A phenylalanine sits on a helix of the hydrophobin from Dendrothele bispora, and it is our landmark on this target. The site also offers an isoleucine and a leucine on another helix, a threonine-bearing strand and several aspartates. Our binder is a nanobody. Every structure and binding effect you will meet here is computed, with nothing measured.

Here is the target: MFNRLSTLVATIALAMAVAKAQCATGSVAECCDTTIDVTTPADPFVEIILRLLGIPASTATGSVGIDCQPGSDCGDPLCCTTAATVNIPILGGLTPVAAGCVPA

And here is the starting nanobody, numbered sequentially along its chain: QVQLVESGGGLVQAGGSLRLSCAASGSTSRILLMGWYRQAPGKQRELVAAINRYGITEYADSVKGRFTLSRDNAKNTVYLQMNSLKPEDTAVYYCNVLGNRQYWGQGTQVTVSS

Predicted starting complex, target first:
């Protein structure tokens, strides 16, 4: 009884931790202050961000994040395939952005 | 949630002027950009002008020198002064706010006749 209960509890805890903490392989957790969905055709502003990240607009999916920080301790954590700091003058210069984002 | 109220569109002869306004209300505490896009029939929506919270502006090349975007921060309102209008400026003009997400106005028609 005790060993089976301990095993079940450990399994549940590991599954819960995995669900909270993990992004798919090739994605990283990000918290972004602003999110814009990628549409077809892409919004001109989204297309500029994708070009700065080296992502062809034709292959882009999910959303783009702006003012992003690594991590998942926020209201709407994301899993993003690309994250970088790029220069966007209208946003005040160096801006941490992310792309290929889906809800975590 | 941000709500946008646009006004000022209409019909004008080439060489004339129009002033568009857009007031934002609701959850406006974190607005990064406000501005205007336009879409002519059969064309993709294009950025016309945008202004950030510090008053820095960007304009499409096709409107530089003719259009001026300004912002009243106290009212969360932007104004697009459109001078020396040409028939190719004919489009639906959409107010755009970038906050936590993108928000769009319903659009206002601008028609410039020869």
């Amino acid at each position: 009884m005790f060993n089976r209960l301990s095993t079940l509890v450990a399994t549940i805890a590991l599954a819960m931790a995995v669900a909270k903490a993990q992004c798919a392989t090739g994605s990283v957790a990000e918290c972004c202050d602003t999110t814009i969905d990628v549409t077809t055709p892409a919004d001109p502003f989204v297309e500029i961000i994708l070009r700065l990240l080296g992502i062809p607009a034709s292959t882009a999916t999910g959303s783009v994040g702006i003012d992003c920080q690594p991590g998942s301790d926020c209201g709407d954590p994301l899993c993003c395939t690309t994250a970088a700091t790029v220069n966007i003058p209208i946003l005040g210069g160096l801006t941490p952005v992310a792309a290929g984002c889906v809800p975590a | 949630q941000v709500q946008l109220v646009e006004s000022g569109g209409g019909l004008v002869q080439a060489g004339g002027s129009l002033r568009l306004s857009c007031a934002a209300s609701g959850s406006t505490s974190r607005i990064l950009l406000m501005g205007w896009y336009r879409q002519a029939p059969g064309k993709q929506r294009e950025l016309v002008a945008a202004i950030n919270r510090y008053g820095i502006t960007e304009y499409a090349d096709s409107v530089k020198g003719r259009f001026t975007l300004s912002r009243d921060n106290a009212k969360n309102t932007v104004y697009l002064q459109m001078n020396s209008l040409k028939p190719e400026d004919t489009a639906v003009y959409y107010c755009n706010v970038l906050g936590n997400r993108q928000y769009w106005g319903q659009g206002t028609q601008v028609t410039v006749s020869s």

Its binding loops, the CDRs, share the site. CDR1 reaches the target's Asp33, Thr34, Phe45, Ile90 and Leu91, CDR2 meets Ile90, and CDR3 follows the strand from Thr34 to Ile36. Each trial makes swaps in the best nanobody so far, which we will call the template.

We begin with Leu33Gly and Asn52Ser. In CDR1, Leu33 rests against the target's Phe45, Ile90 and Leu91, while Asn52 in CDR2 hydrogen-bonds to the Ile90 backbone. The result is a large predicted loss. Serine keeps that bond, but glycine makes no lasting contact, the nanobody shifts, and its Leu98 leaves the target's Thr34 and Ile36. Lost packing or a looser loop may contribute, though we cannot separate the swaps.

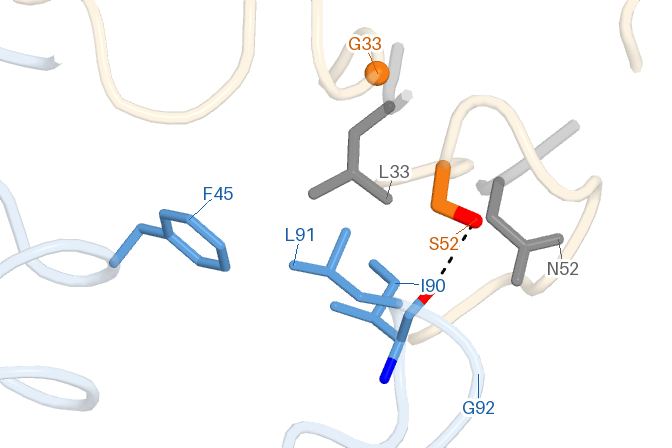
Leu33Gly and Asn52Ser, with old side chains gray, new ones orange, and the target's Phe45, Ile90 and Leu91 blue. Only one of the repeated predictions is pictured each time, with dashes for its possible hydrogen bonds; the text goes by what most predictions agree on, which may be fewer bonds.

Next come Leu32Lys and Asn100Asp. Leu32 in CDR1 leans on the target's Thr34, and Asn100 in CDR3 pairs backbone to backbone with Thr35. Predicted binding is improved, and this becomes the template. The lysine forms salt bridges with the target's Asp33 and Asp67, while the backbone pairing persists. Matching charges is a plausible reason, although both swaps could matter.

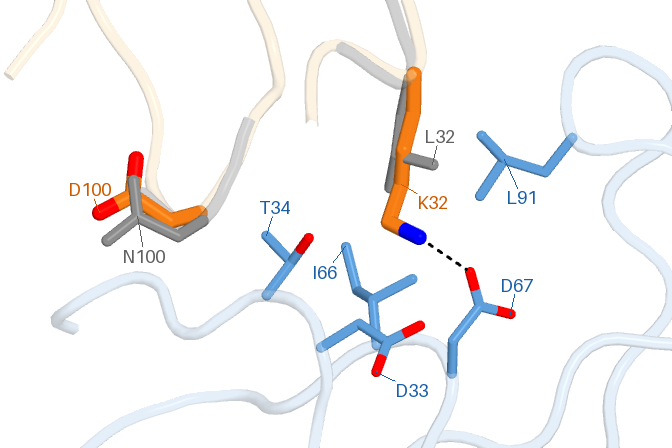
Leu32Lys and Asn100Asp with the target's Asp33, Thr34 and Asp67.

Now consider Leu98Glu. This CDR3 leucine nestles among the target's Thr34, Ile36 and Phase45. The variant scores far below the template, and no reliable binding arrangement emerges. Burying a charge against this largely nonpolar patch is probably costly.

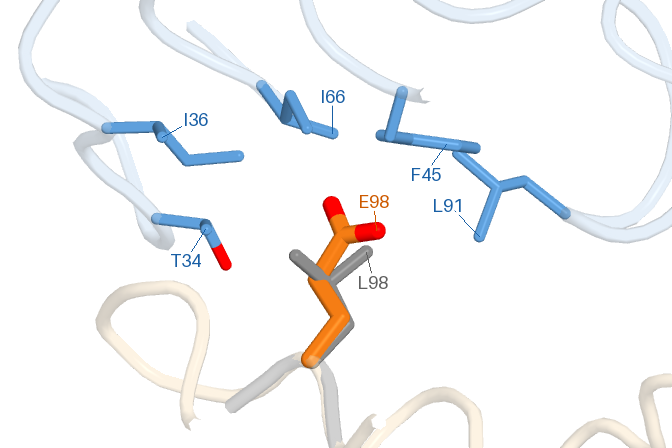
Leu98Glu laid onto the earlier design's pose, beside the target's Thr34, Ile36 and Phase45.

The following trial pairs Glu58Leu with Gln102Arg. Glu58 in CDR2 lies against the target's Ile90; Gln102 in CDR3 touches Ile36 and hydrogen-bonds to Asp43. Together they are predicted to impair binding. Arginine gains a salt bridge to Asp43 but gives up Ile36, and leucine only grazes Ile90. The new charge pair may not repay the lost packing.

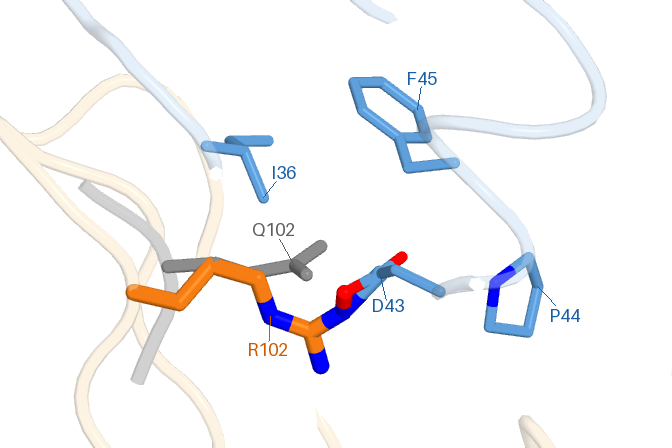
Gln102Arg beside the target's Ile36, Asp43 and Phase45.

What about Asn52Glu with Gly99Phe? The asparagine bonds to the target's Ile90 backbone, and the glycine, in CDR3, uses its own backbone to bond to Thr34. Predicted binding is sharply reduced. Phenylalanine preserves the Thr34 bond, whereas glutamate scarcely reaches Ile90. A charged glutamate side chain cannot donate a hydrogen bond as asparagine can, which may be part of the cost.

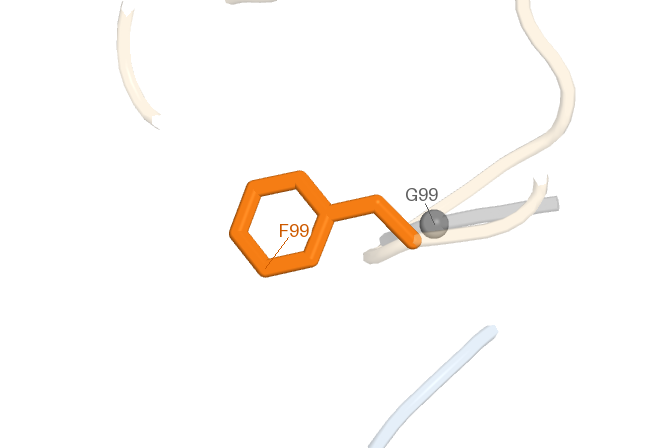
Gly99Phe, with no target residue close enough to be drawn.

We turn to Arg30His and Asn52Tyr. The template's Arg30, in CDR1, and Asn52 both bond to the target's backbone, at Asp33 and Ile90 respectively. This is a much poorer predicted binder. Histidine still bonds to Asp33, but tyrosine trades its bond for contact with Phase45's neighbourhood, touching Phe45 and Ile90, and the binder's Leu33 loses its partners. The large ring may be crowding that leucine out.

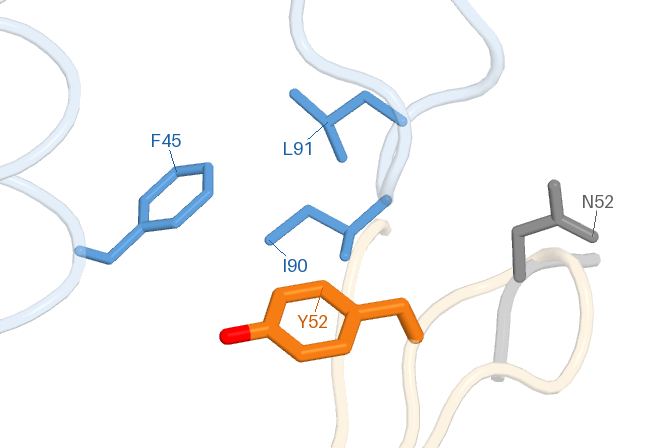
Asn52Tyr with the target's Phe45, Ile90 and Leu91.

Back in CDR3, we have Leu98Gly and Arg101Asn. The leucine sits against the target's Thr34, Ile36 and Phase45, while the arginine just brushes Thr34 and Thr35. We get a large predicted loss, and the nanobody cannot be placed with confidence. Removing the leucine's packing is the likelier cause, though this pair cannot prove it.

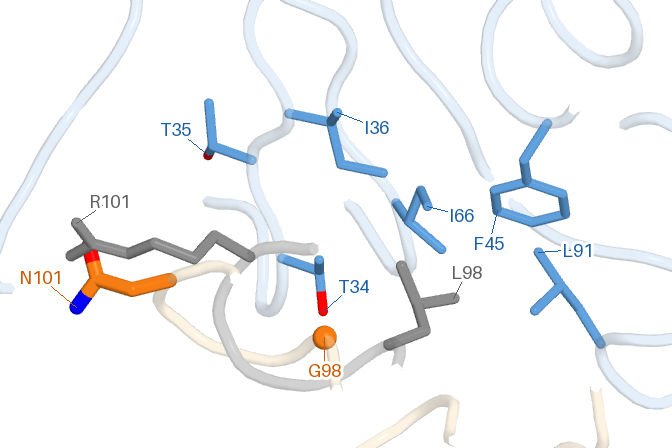
Leu98Gly and Arg101Asn with the target's Thr34, Thr35, Ile36 and Phe45.

Now take Ile56Gly and Gly99Lys. Ile56 in CDR2 hardly meets the target's Ile90, and the binder's Gly99 has its backbone bond to Thr34. The pair scores above the template and is carried forward. Both positions keep the same contacts, so these do not explain the gain.

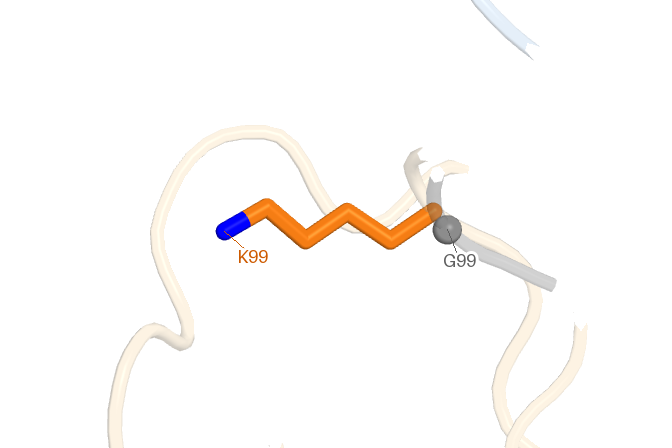
Gly99Lys, with no target residue near enough to appear.

Lys32Arg replaces the lysine that bridges the target's Asp33 and Asp67. Predicted binding is reduced. Yet arginine keeps both salt bridges and adds a hydrogen bond to Thr34. The contacts offer no clear reason; perhaps the broader charged group fits less comfortably.

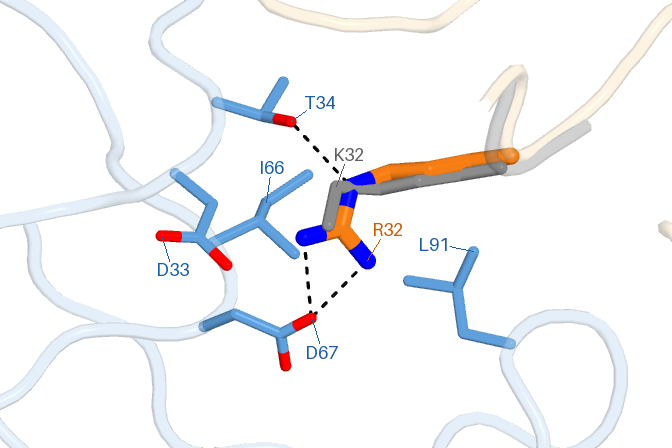
Lys32Arg beside the target's Asp33, Thr34 and Asp67.

Gly56Asp and Asp100Leu change a glycine that skims the target's Ile90 and an aspartate whose backbone pairs with Thr35. The outcome is a predicted loss. Both contacts survive, leaving the cause unclear.

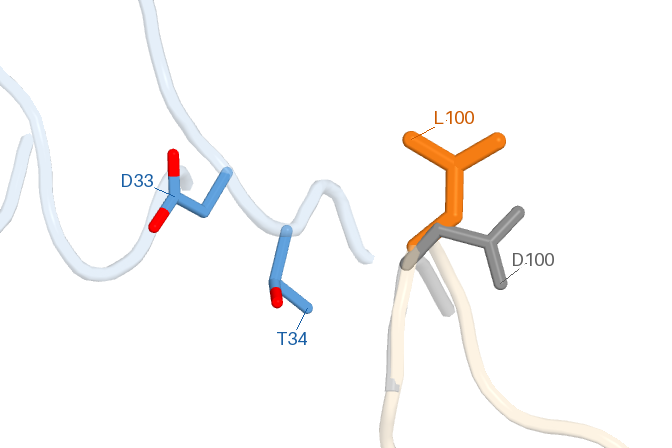
Asp100Leu with the target's Asp33 and Thr34.

With Leu98Asp we revisit the leucine lying on the target's Thr34, Ile36 and Phase45. The swap is predicted to impair binding severely, and it yields no dependable pose. Aspartate is close to leucine in size, so the patch seems to need nonpolar character as well as bulk.

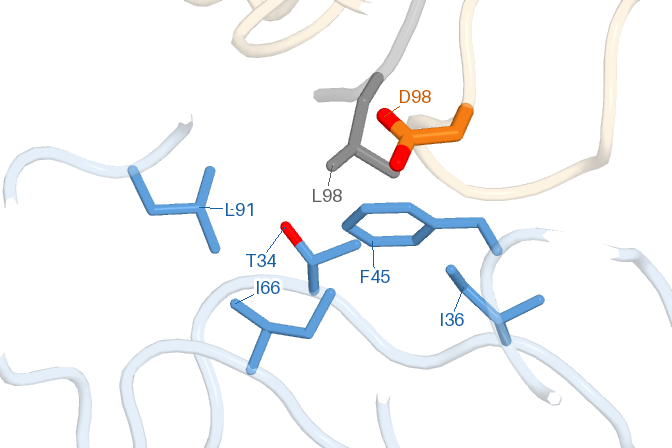
Leu98Asp beside the target's Thr34, Ile36 and Phase45.

Lys32Leu restores the starting residue in place of the lysine paired with the target's Asp33 and Asp67. It scores below the template. Leucine touches the target's Leu91, and both of the lysine's bridges go, although the binder's Arg53 picks up Asp67. Because this swap comes alone, it supports a real role for lysine in the earlier predicted gain.

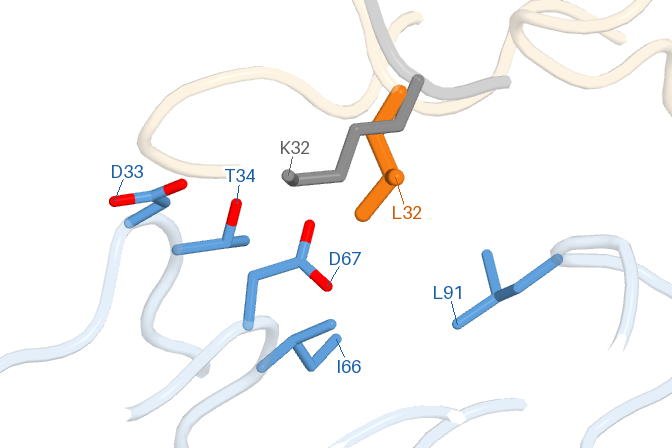
Lys32Leu with the target's Asp33, Asp67 and Leu91.

In CDR2 we now try Ile51Phe and Glu58Leu. The isoleucine has no persistent target contact, and the glutamate rests on the target's Ile90. The variant is a poorer predicted binder. Phenylalanine finds no steady partner, leucine keeps Ile90, and the binder's Arg53 and Tyr54 even gain contacts, so the interface does not account for the result.

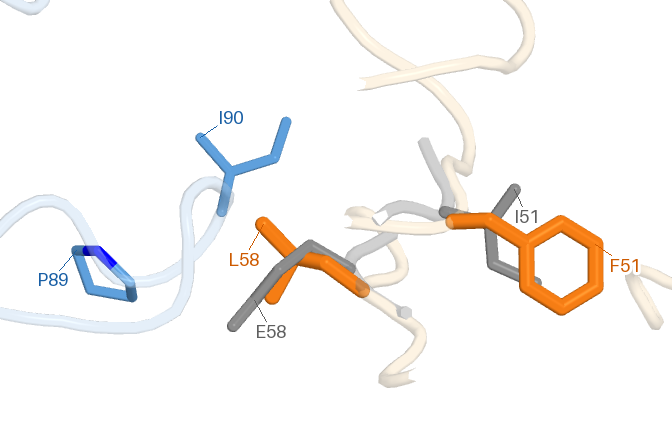
Ile51Phe and Glu58Leu with the target's Pro89 and Ile90.

Asn52Trp changes only the asparagine, which touches the target's Ile90 and bonds to its backbone. The predicted loss is large. Tryptophan spreads over Phe45, Ile90 and Leu91, but the hydrogen bond disappears and the binder's Leu33 loses Ile90. As with tyrosine, a bulky ring appears to be a poor exchange for a compact amide.

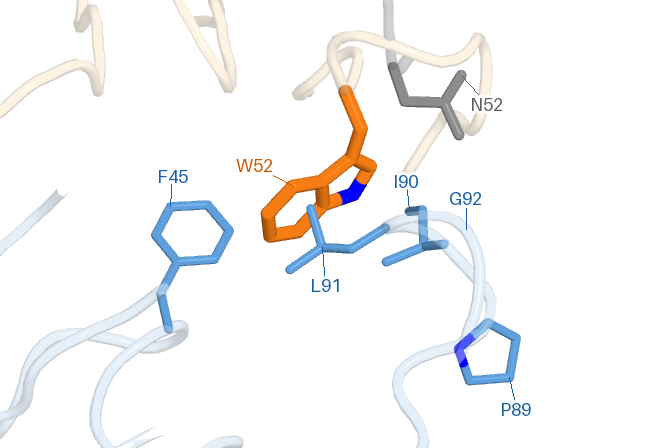
Asn52Trp among the target's Phe45, Ile90 and Leu91.

Next are Glu58Asp and Gln102Tyr, where glutamate contacts the target's Ile90 and glutamine contacts Ile36 and Asp43. Predicted binding is essentially unchanged, so the template stays. Aspartate holds Ile90, and tyrosine retains both the Ile36 packing and the Asp43 hydrogen bond. The replacements seem to do the same jobs.

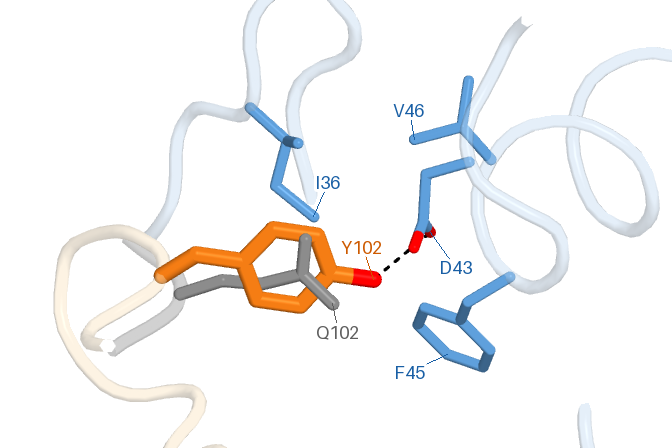
Gln102Tyr beside the target's Ile36, Asp43 and Phe45.

Lys32Tyr and Gln102Asn replace the lysine bridging the target's Asp33 and Asp67 and the glutamine meeting Ile36 and Asp43. This variant scores far below the template. Tyrosine substitutes hydrogen bonds for the salt bridges; asparagine keeps both partners, but the binder's Leu98 loses Ile36. Either the missing charge or the disturbed packing could contribute.

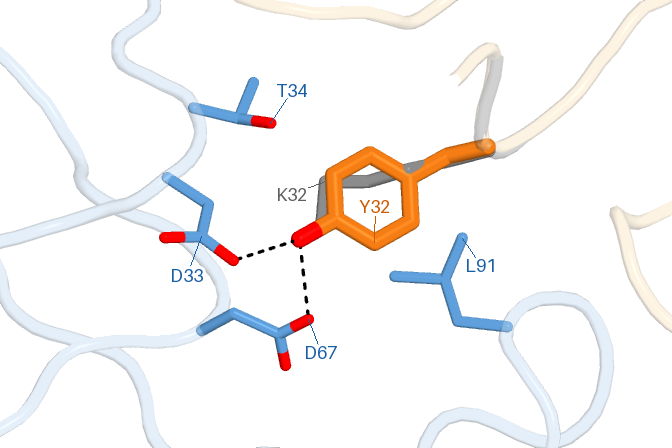
Lys32Tyr with the target's Asp33, Thr34 and Asp67.

Now consider Leu33Ser, at the leucine resting on the target's Phe45, Ile90 and Leu91. It brings a predicted gain and joins the template. Serine hydrogen-bonds to the Ile90 backbone, while the binder's Asn52 moves its bond to the target's Pro89 backbone and adds contact with Leu91 and Gly92. This network may outweigh the lost packing, including that of the binder's Leu98 on Ile36. Glycine, tried here alongside Asn52Ser, has no hydroxyl to offer.

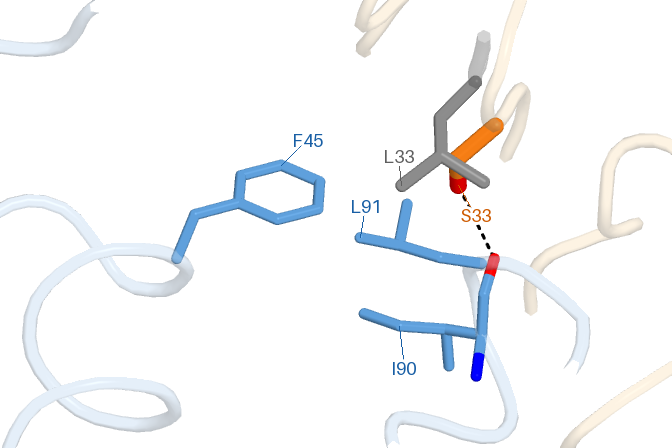
Leu33Ser beside the target's Phe45, Ile90 and Leu91.

That gives us the best design overall, carrying Leu32Lys, Leu33Ser, Ile56Gly, Gly99Lys and Asn100Asp. It is a far better predicted binder than the start, with a confidently modelled interface.

Here is its sequence: QVQLVESGGGLVQAGGSLRLSCAASGSTSRIKSMGWYRQAPGKQRELVAAINRYGGTEYADSVKGRFTLSRDNAKNTVYLQMNSLKPEDTAVYYCNVLKDRQYWGQGTQVTVSS

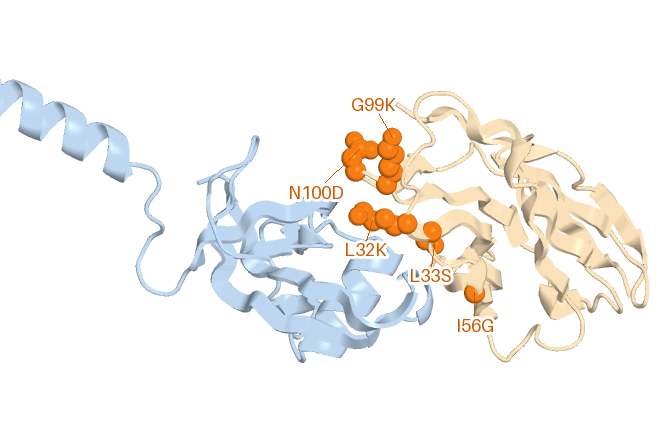
The whole final complex, with the target pale blue, the binder pale orange, and side chains that differ from the start as orange spheres.

So what does this hydrophobin want? The predictions favor a nonpolar leucine at binder position 98, against the target's Phe45, and a lysine at 32, facing its Asp33 and Asp67. They favor compact polar side chains, serine at 33 and asparagine at 52, bonding to the target's backbone at Ile90 and Pro89. Binder positions 99 and 100 hold the target's strand through their backbones; lysine and aspartate are favored there, though only ever tested within paired swaps. Position 102 seems best served by a side chain that reaches both Ile36 and Asp43 on the target.

The predictions argue against an acid at binder position 98, and probably glycine too, against large rings at 52, and against replacing the lysine at 32, even with arginine.